# A minibinder against an alphaproteobacterial receiver domain

A lone tryptophan, followed by two prolines, marks a surface loop of the target, a response regulator receiver domain-containing protein from Alphaproteobacteria. A 78-residue minibinder was varied against this protein, and each candidate was built from and compared with the current lead, the best design up to that point. All structures and binding outcomes described here came from computation, and none was measured.

Target sequence: MDMCDLVEEAGFEAVLARDADHAIAILTGRLDITIVFTDIDMPGSMNGLKLAAAIRERWPPIEIIITTAGLAPDLSSLPARAIFLPKPLVPDDAIRTLQTLAP

Starting binder sequence: MSKPAYKLSIHKDEDYIDIFIFERNKKSKYENSYMPFKWLRIKKDGKVDLYYPDIEKGEWEKEKTLTIEEAIEFIKSL

## The binder's loops and first strand

The first candidate carried E31→P in a binder loop. The starting design had no reliably placed complex, so the glutamate had no assignable partner. The candidate scored level with the start, remained unplaced, and was set aside.

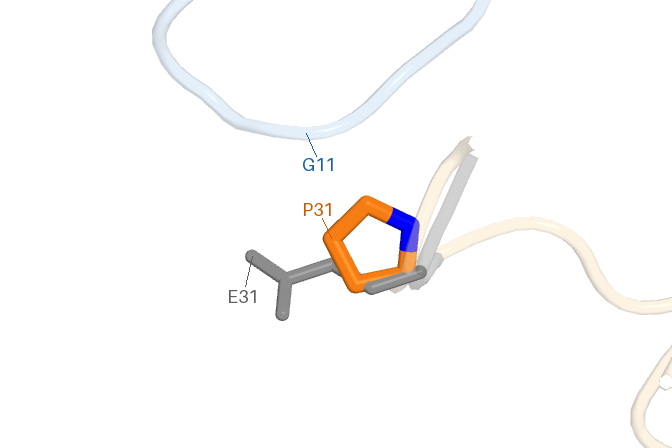
Binder E31→P near target G11, with the old side chain gray, the new one orange and target residues blue. Each close-up shows one of several predicted models, with close polar atoms joined by dashes; the description keeps to bonds found in a majority of the models.

K7→P + E31→F altered the binder's first strand and the same loop position, neither with known contacts. The pair was predicted to impair binding. No dependable pose emerged to explain why; proline may have disturbed the strand, but its effect was not isolated.

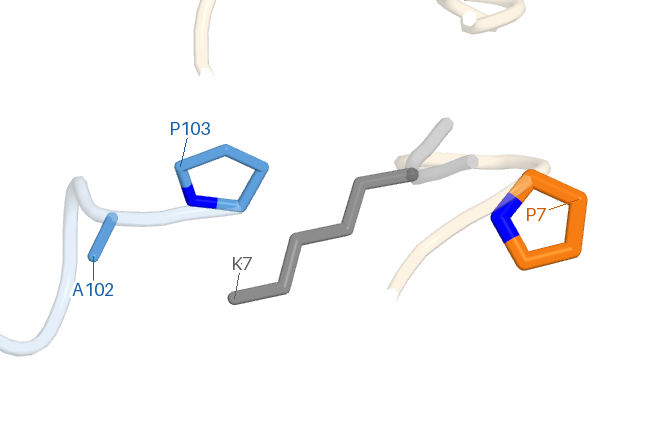
Binder K7→P with target A102 and P103.

S9→K replaced a small first-strand residue, likewise without a defined partner. It was predicted to improve binding and became the current lead. The binder now adopted a definite pose, its lysine forming a salt bridge with target E63, hydrogen bonding to the backbone of target L101 and resting against target P103. A long, positive side chain probably reached acceptors that serine could not.

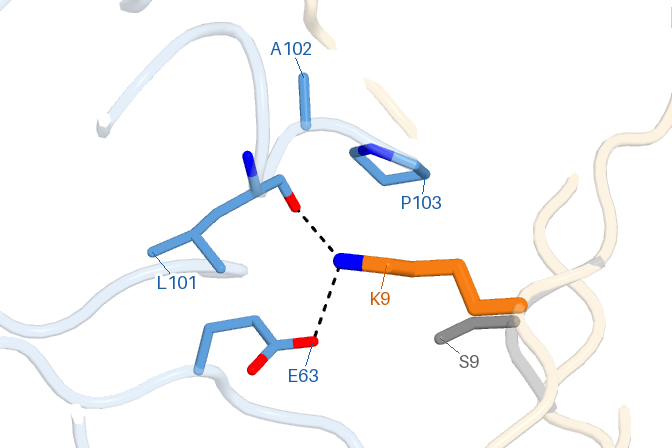
Binder S9→K with target E63, L101, A102 and P103.

I55→V shortened a binder loop residue that lay against target L31. Predicted binding was essentially unchanged, and isoleucine stayed. Valine touched the same leucine, suggesting that the extra carbon contributed little.

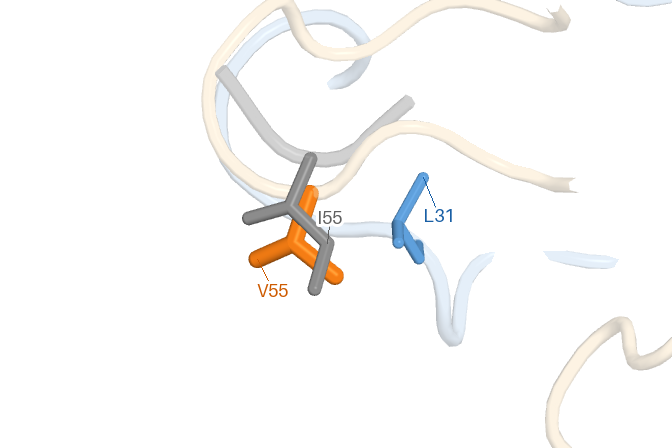
Binder I55→V with target L31.

## The target's tryptophan loop and neighboring surface

E59→Y + W60→F changed the binder's fifth strand, where the glutamate had paired with target R58 and the tryptophan had leaned on target W59 and P61. This candidate scored above the current lead and replaced it.

The tyrosine lay against target R58 and W59. The phenylalanine covered target W59, P60 and P61 and made a main-chain hydrogen bond with target R58. Elsewhere, binder F20, F22 and P36 gained contact with target R81, T34 and P61, respectively, while binder H11 lost its hydrogen bond to target R81 and binder P36 left target L31. The smaller ring at position 60 may have allowed closer seating, although neither substitution was tested alone.

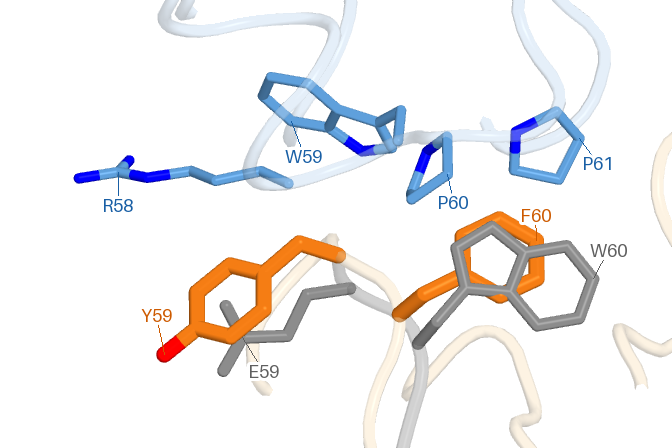
Binder E59→Y + W60→F with target R58, W59, P60 and P61.

In the binder's third strand, M35→V replaced a methionine touching target D32. The substitution was expected neither to help nor to hurt and was not kept. Valine preserved that contact, and small rearrangements, including a shift of binder P36 from target P61 to D32, apparently brought no net benefit.

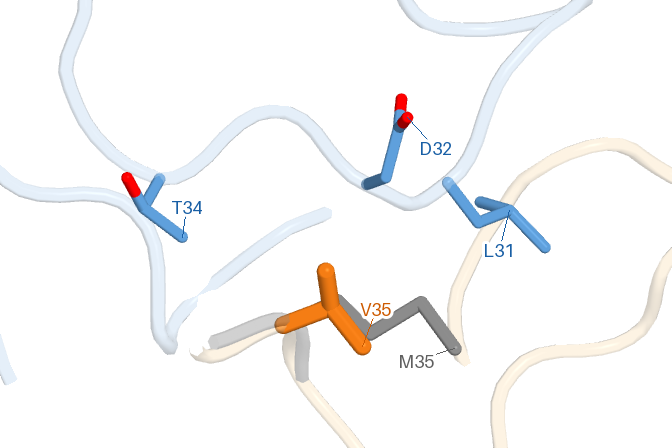
Binder M35→V with target L31, D32 and T34.

Y59→R exchanged the binder tyrosine lying against target R58 and W59. The result was superior by the score and was carried forward. Arginine stayed against target R58 and formed a salt bridge with target E57, while the backbone of binder G58 switched its hydrogen bond from target W59 to R58. Either the charge pairing or the local adjustment after removal of the ring could have contributed.

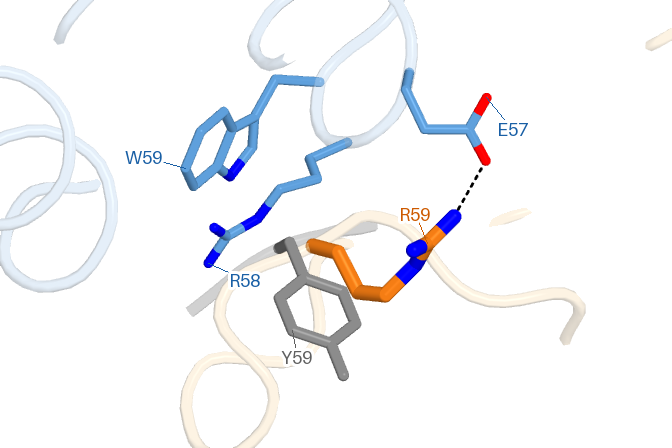
Binder Y59→R with target E57, R58 and W59.

## The target's G11 loop and C-terminal region

N32→P affected a binder loop asparagine that hydrogen bonded to the backbones of target A10 and G11 and nestled against target G11, F12 and A102. It was predicted to weaken binding and was rejected. Proline held no persistent contact, and binder F22 and P36 both lost target T34. Its restricted backbone and missing amide hydrogen plausibly prevented pairing with the target loop.

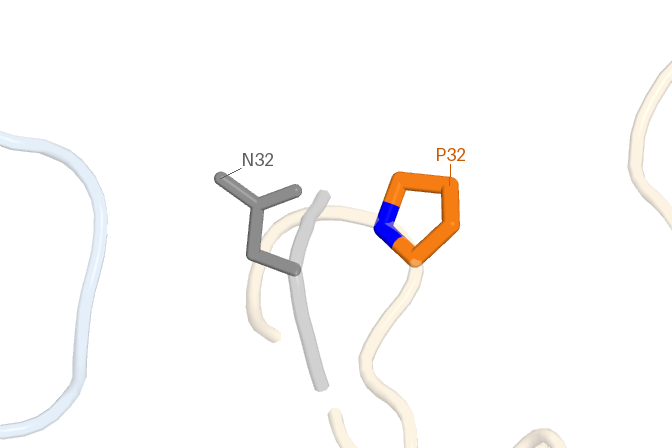
Binder N32→P, with the old binder overlaid on the new pose and no target residue near enough to draw.

F22→L + N25→Y combined substitutions at a second-strand ring, which contacted target T34, P61 and P103, and a loop asparagine that only grazed target D32. The candidate scored far below the current lead. The binder could no longer be placed with confidence. Losing a ring that spanned separate target segments was a plausible cause, but harm from the tyrosine could not be excluded.

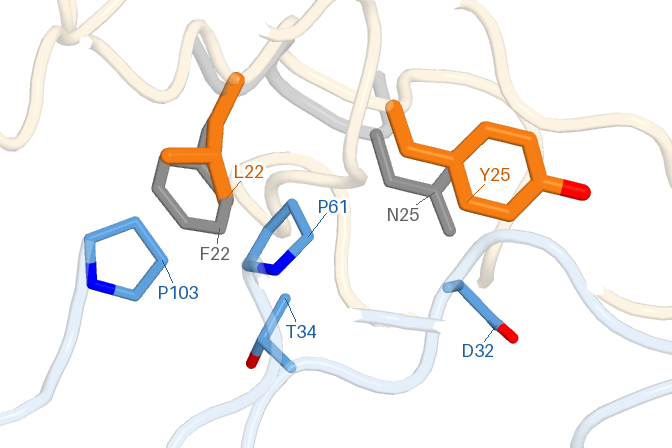
Binder F22→L + N25→Y with target D32, T34, P61 and P103.

K7→R + N32→Y replaced the binder lysine that touched target P103 and hydrogen bonded to its backbone, along with the asparagine at the target's G11 loop. The score hardly moved, and neither substitution was retained. Arginine touched target P103 without the hydrogen bond. Tyrosine lost the bond to target A10 but reached target Q99 and preserved the surrounding packing and main-chain bond to target G11, which may have mattered more than side-chain identity.

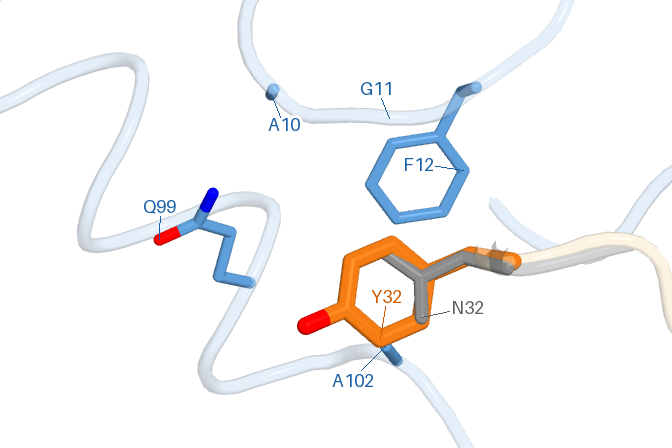
Binder N32→Y with target A10, G11, F12, Q99 and A102.

K9→R + R59→Q altered the binder residues that formed salt bridges with target E63 and E57, respectively. Together they were expected to hurt binding, so the current lead stood. The new arginine retained the bridge to target E63 and bonded to the backbones of target L101 and A102; glutamine touched target R58 but lacked the bridge to E57. The cost could have come from that loss or from accommodating a bulkier group at binder position 9.

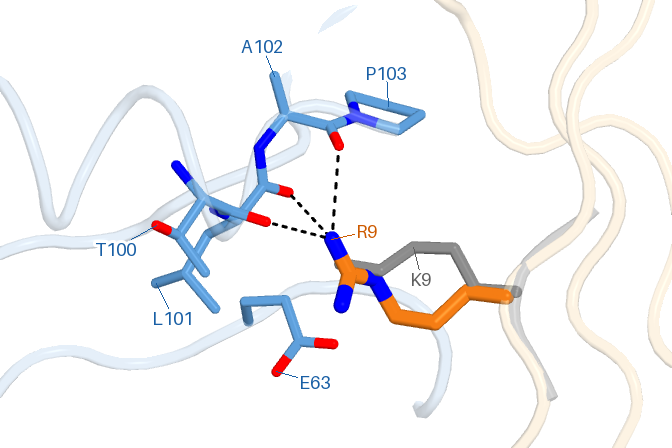
Binder K9→R with target E63, T100, L101, A102 and P103.

Y30→F removed the hydroxyl from a binder loop ring lying across target E8, G11, F12 and E13. This candidate scored about even with the current lead and was not adopted. Phenylalanine met the same residues, implying that the ring supplied the packing.

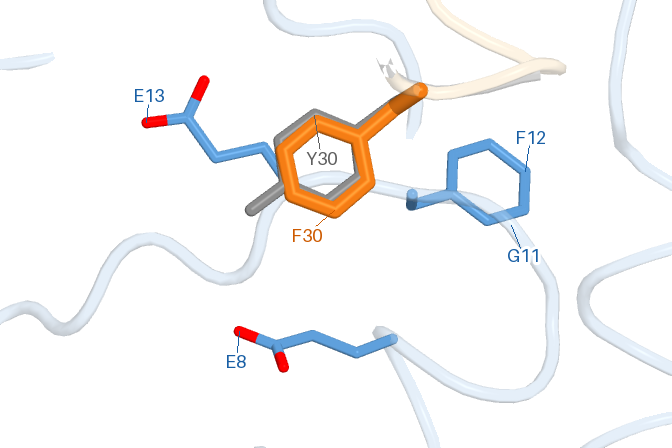
Binder Y30→F with target E8, G11, F12 and E13.

## The binder's third strand and preceding loop

M35→Y + P36→L replaced a methionine that by then touched target L31 and D32, and a proline set against target T34 and P61. The pair was predicted to strengthen binding and became the current lead.

Tyrosine kept the methionine's partners, while leucine contacted target I62 and formed a main-chain hydrogen bond with target L31. Binder P53 also came against target L31. Replacing proline supplied a backbone amide hydrogen and probably eased strand-like pairing, although the tyrosine's share of the gain remained unknown.

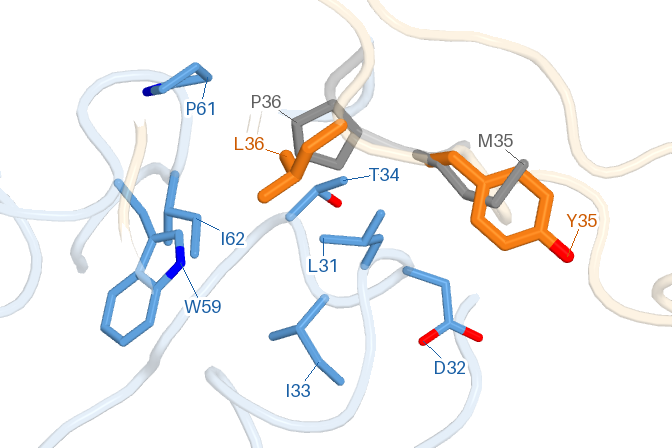
Binder M35→Y + P36→L with target L31, D32, T34, P61 and I62 among the residues drawn.

E31→P was tried again, now that the binder glutamate shared a backbone hydrogen bond with target G11. No appreciable change in binding was predicted, and glutamate remained. Proline touched target G11 without that bond, which therefore seemed dispensable.

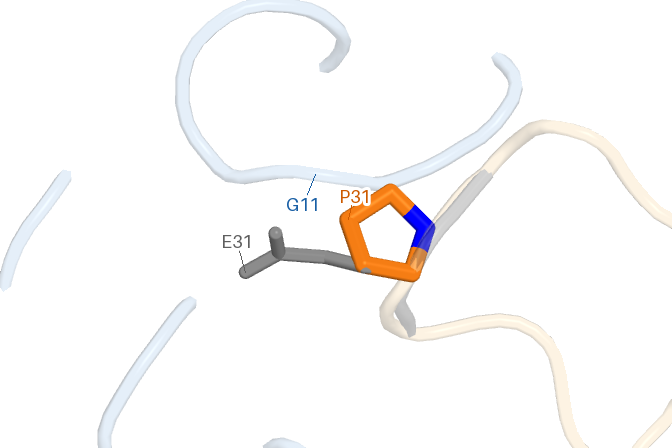
Binder E31→P beside target G11.

## The target's glutamates E57 and E63

R59→M removed the binder arginine that paired with target E57 and lay along target R58. The candidate was comparable by the score, and arginine was kept. Methionine preserved only the contact with target R58. The salt bridge thus appeared nonessential, and arginine's earlier advantage over tyrosine may have reflected a flexible, unbranched shape. This also cast some suspicion on K9→R in the earlier pair, though methionine was no direct test of glutamine.

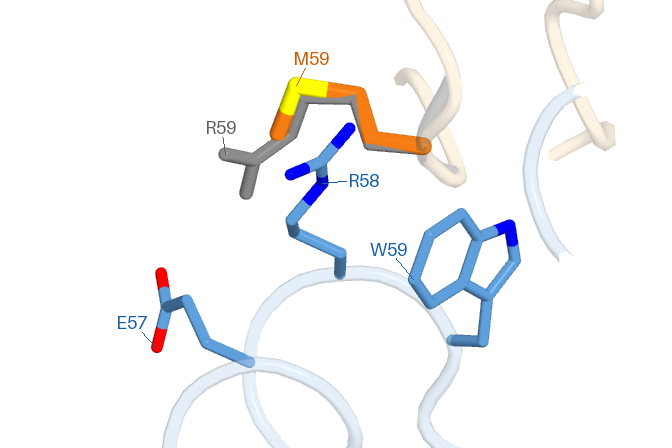
Binder R59→M with target E57, R58 and W59.

K9→E reversed the charge of the binder lysine engaging target E63, L101 and P103. It was inferior by the score and was discarded. The lysine's interactions disappeared, and the new carboxylate sat close to target E63, where repulsion was likely. An added hydrogen bond from binder K7 to the backbone of target A102 evidently did not compensate.

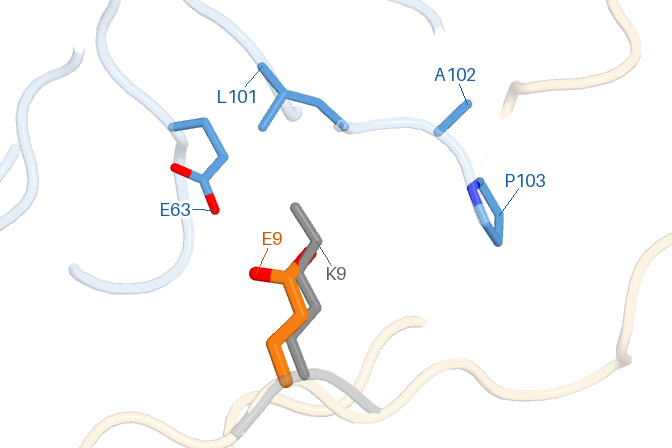
Binder K9→E with target E63, L101, A102 and P103.

K9→I put a branched hydrocarbon in place of the same lysine, the partner of target E63 and L101. Binding was predicted to weaken, and lysine stayed. Isoleucine retained only the packing against target P103. Avoiding repulsion was apparently insufficient, pointing to a real contribution from lysine's charge and hydrogen bonding in the model.

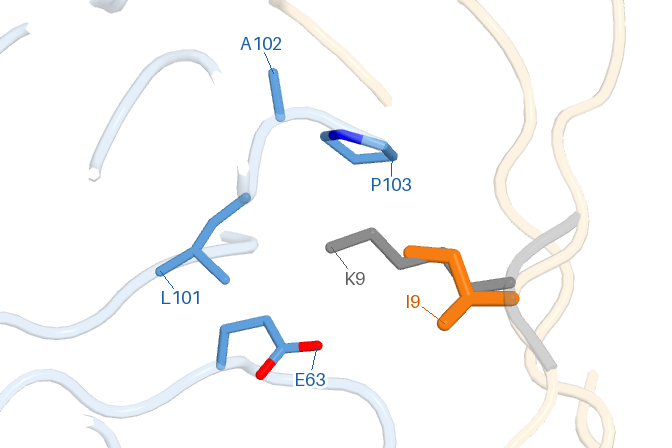
Binder K9→I with target E63, L101, A102 and P103.

## The target's proline pair and G11 loop

F20→L replaced a ring on the binder's second strand that rested on target P60, P61 and R81. It was predicted to impair binding severely and was dropped. Leucine reached only target P61. Binder H11 and L36 found new contacts, but binder F22 lost target P61, binder L36 lost target I62, and binder R59 lost its salt bridge. The broad, flat ring probably suited the prolines and arginine while holding neighboring contacts in register.

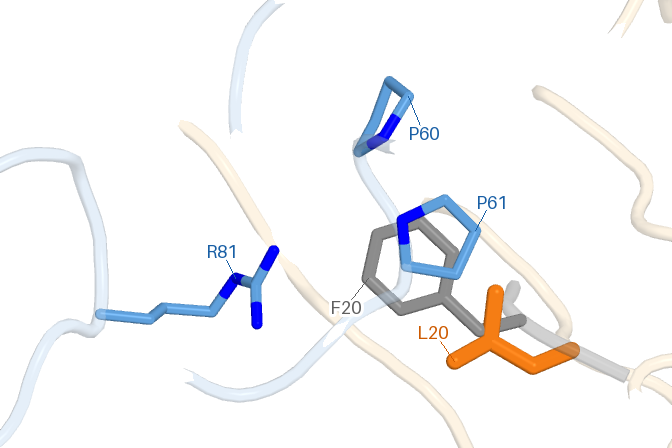
Binder F20→L with target P60, P61 and R81.

E31→P + N32→Y changed adjacent binder residues that both bonded to the backbone of target G11, the asparagine also to that of target A10. The candidate scored on a par with the current lead and was not taken forward. Proline merely touched target G11, whereas tyrosine kept the main-chain bond and packed against target A10, G11, F12 and A102. Binder K7 lost its hydrogen bond to target P103. The loop again seemed tolerant provided that position 32 stayed engaged.

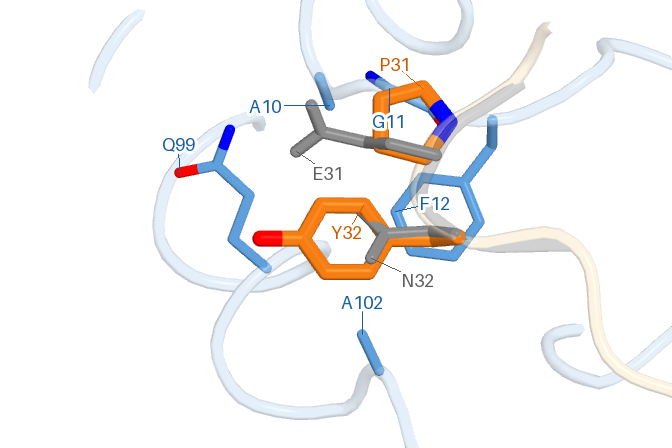
Binder E31→P + N32→Y with target A10, G11, F12, Q99 and A102.

## The whole interface

The best design overall was the candidate that introduced M35→Y + P36→L. Relative to the start it carried S9→K + M35→Y + P36→L + E59→R + W60→F. It scored far above the starting binder, and its interface was predicted with confidence.

Final binder sequence: MSKPAYKLKIHKDEDYIDIFIFERNKKSKYENSYYLFKWLRIKKDGKVDLYYPDIEKGRFEKEKTLTIEEAIEFIKSL

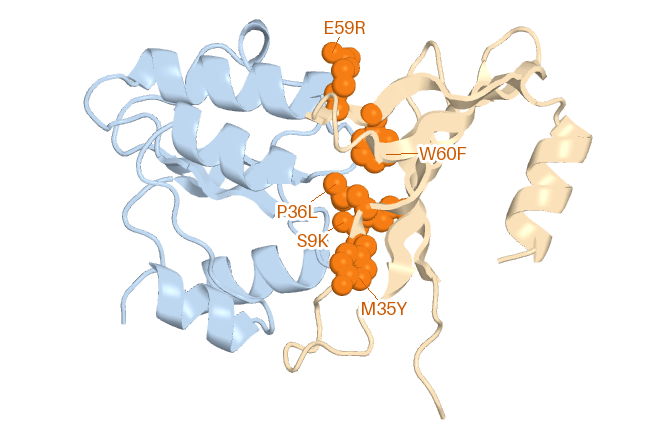
The final complex, with the target pale blue, the binder pale orange and side chains differing from the start as orange spheres.

The predictions favored aromatic packing around the target's W59–P60–P61 loop, supplied by binder F20, F22 and F60. The evidence was clearest at position 20, where leucine alone caused a large predicted loss; positions 22 and 60 were changed only in pairs. They also favored lysine at binder position 9, reaching target E63 and the backbone of target L101. Serine, glutamate and isoleucine all scored lower there, as did the pair containing arginine.

At the margins, the predictions favored backbones able to pair with the target: binder position 32 with target G11, binder L36 with target L31, and binder F60 with target R58. Binder position 32 accepted asparagine or tyrosine, and position 59 suited a long, flexible side chain, either arginine or methionine. Individual substitutions at binder positions 30, 31, 35 and 55 made little difference. The predictions argued against shrinking the second-strand rings, removing the positive charge facing target E63, or placing proline at binder position 32 and, less certainly, at positions 7 and 36.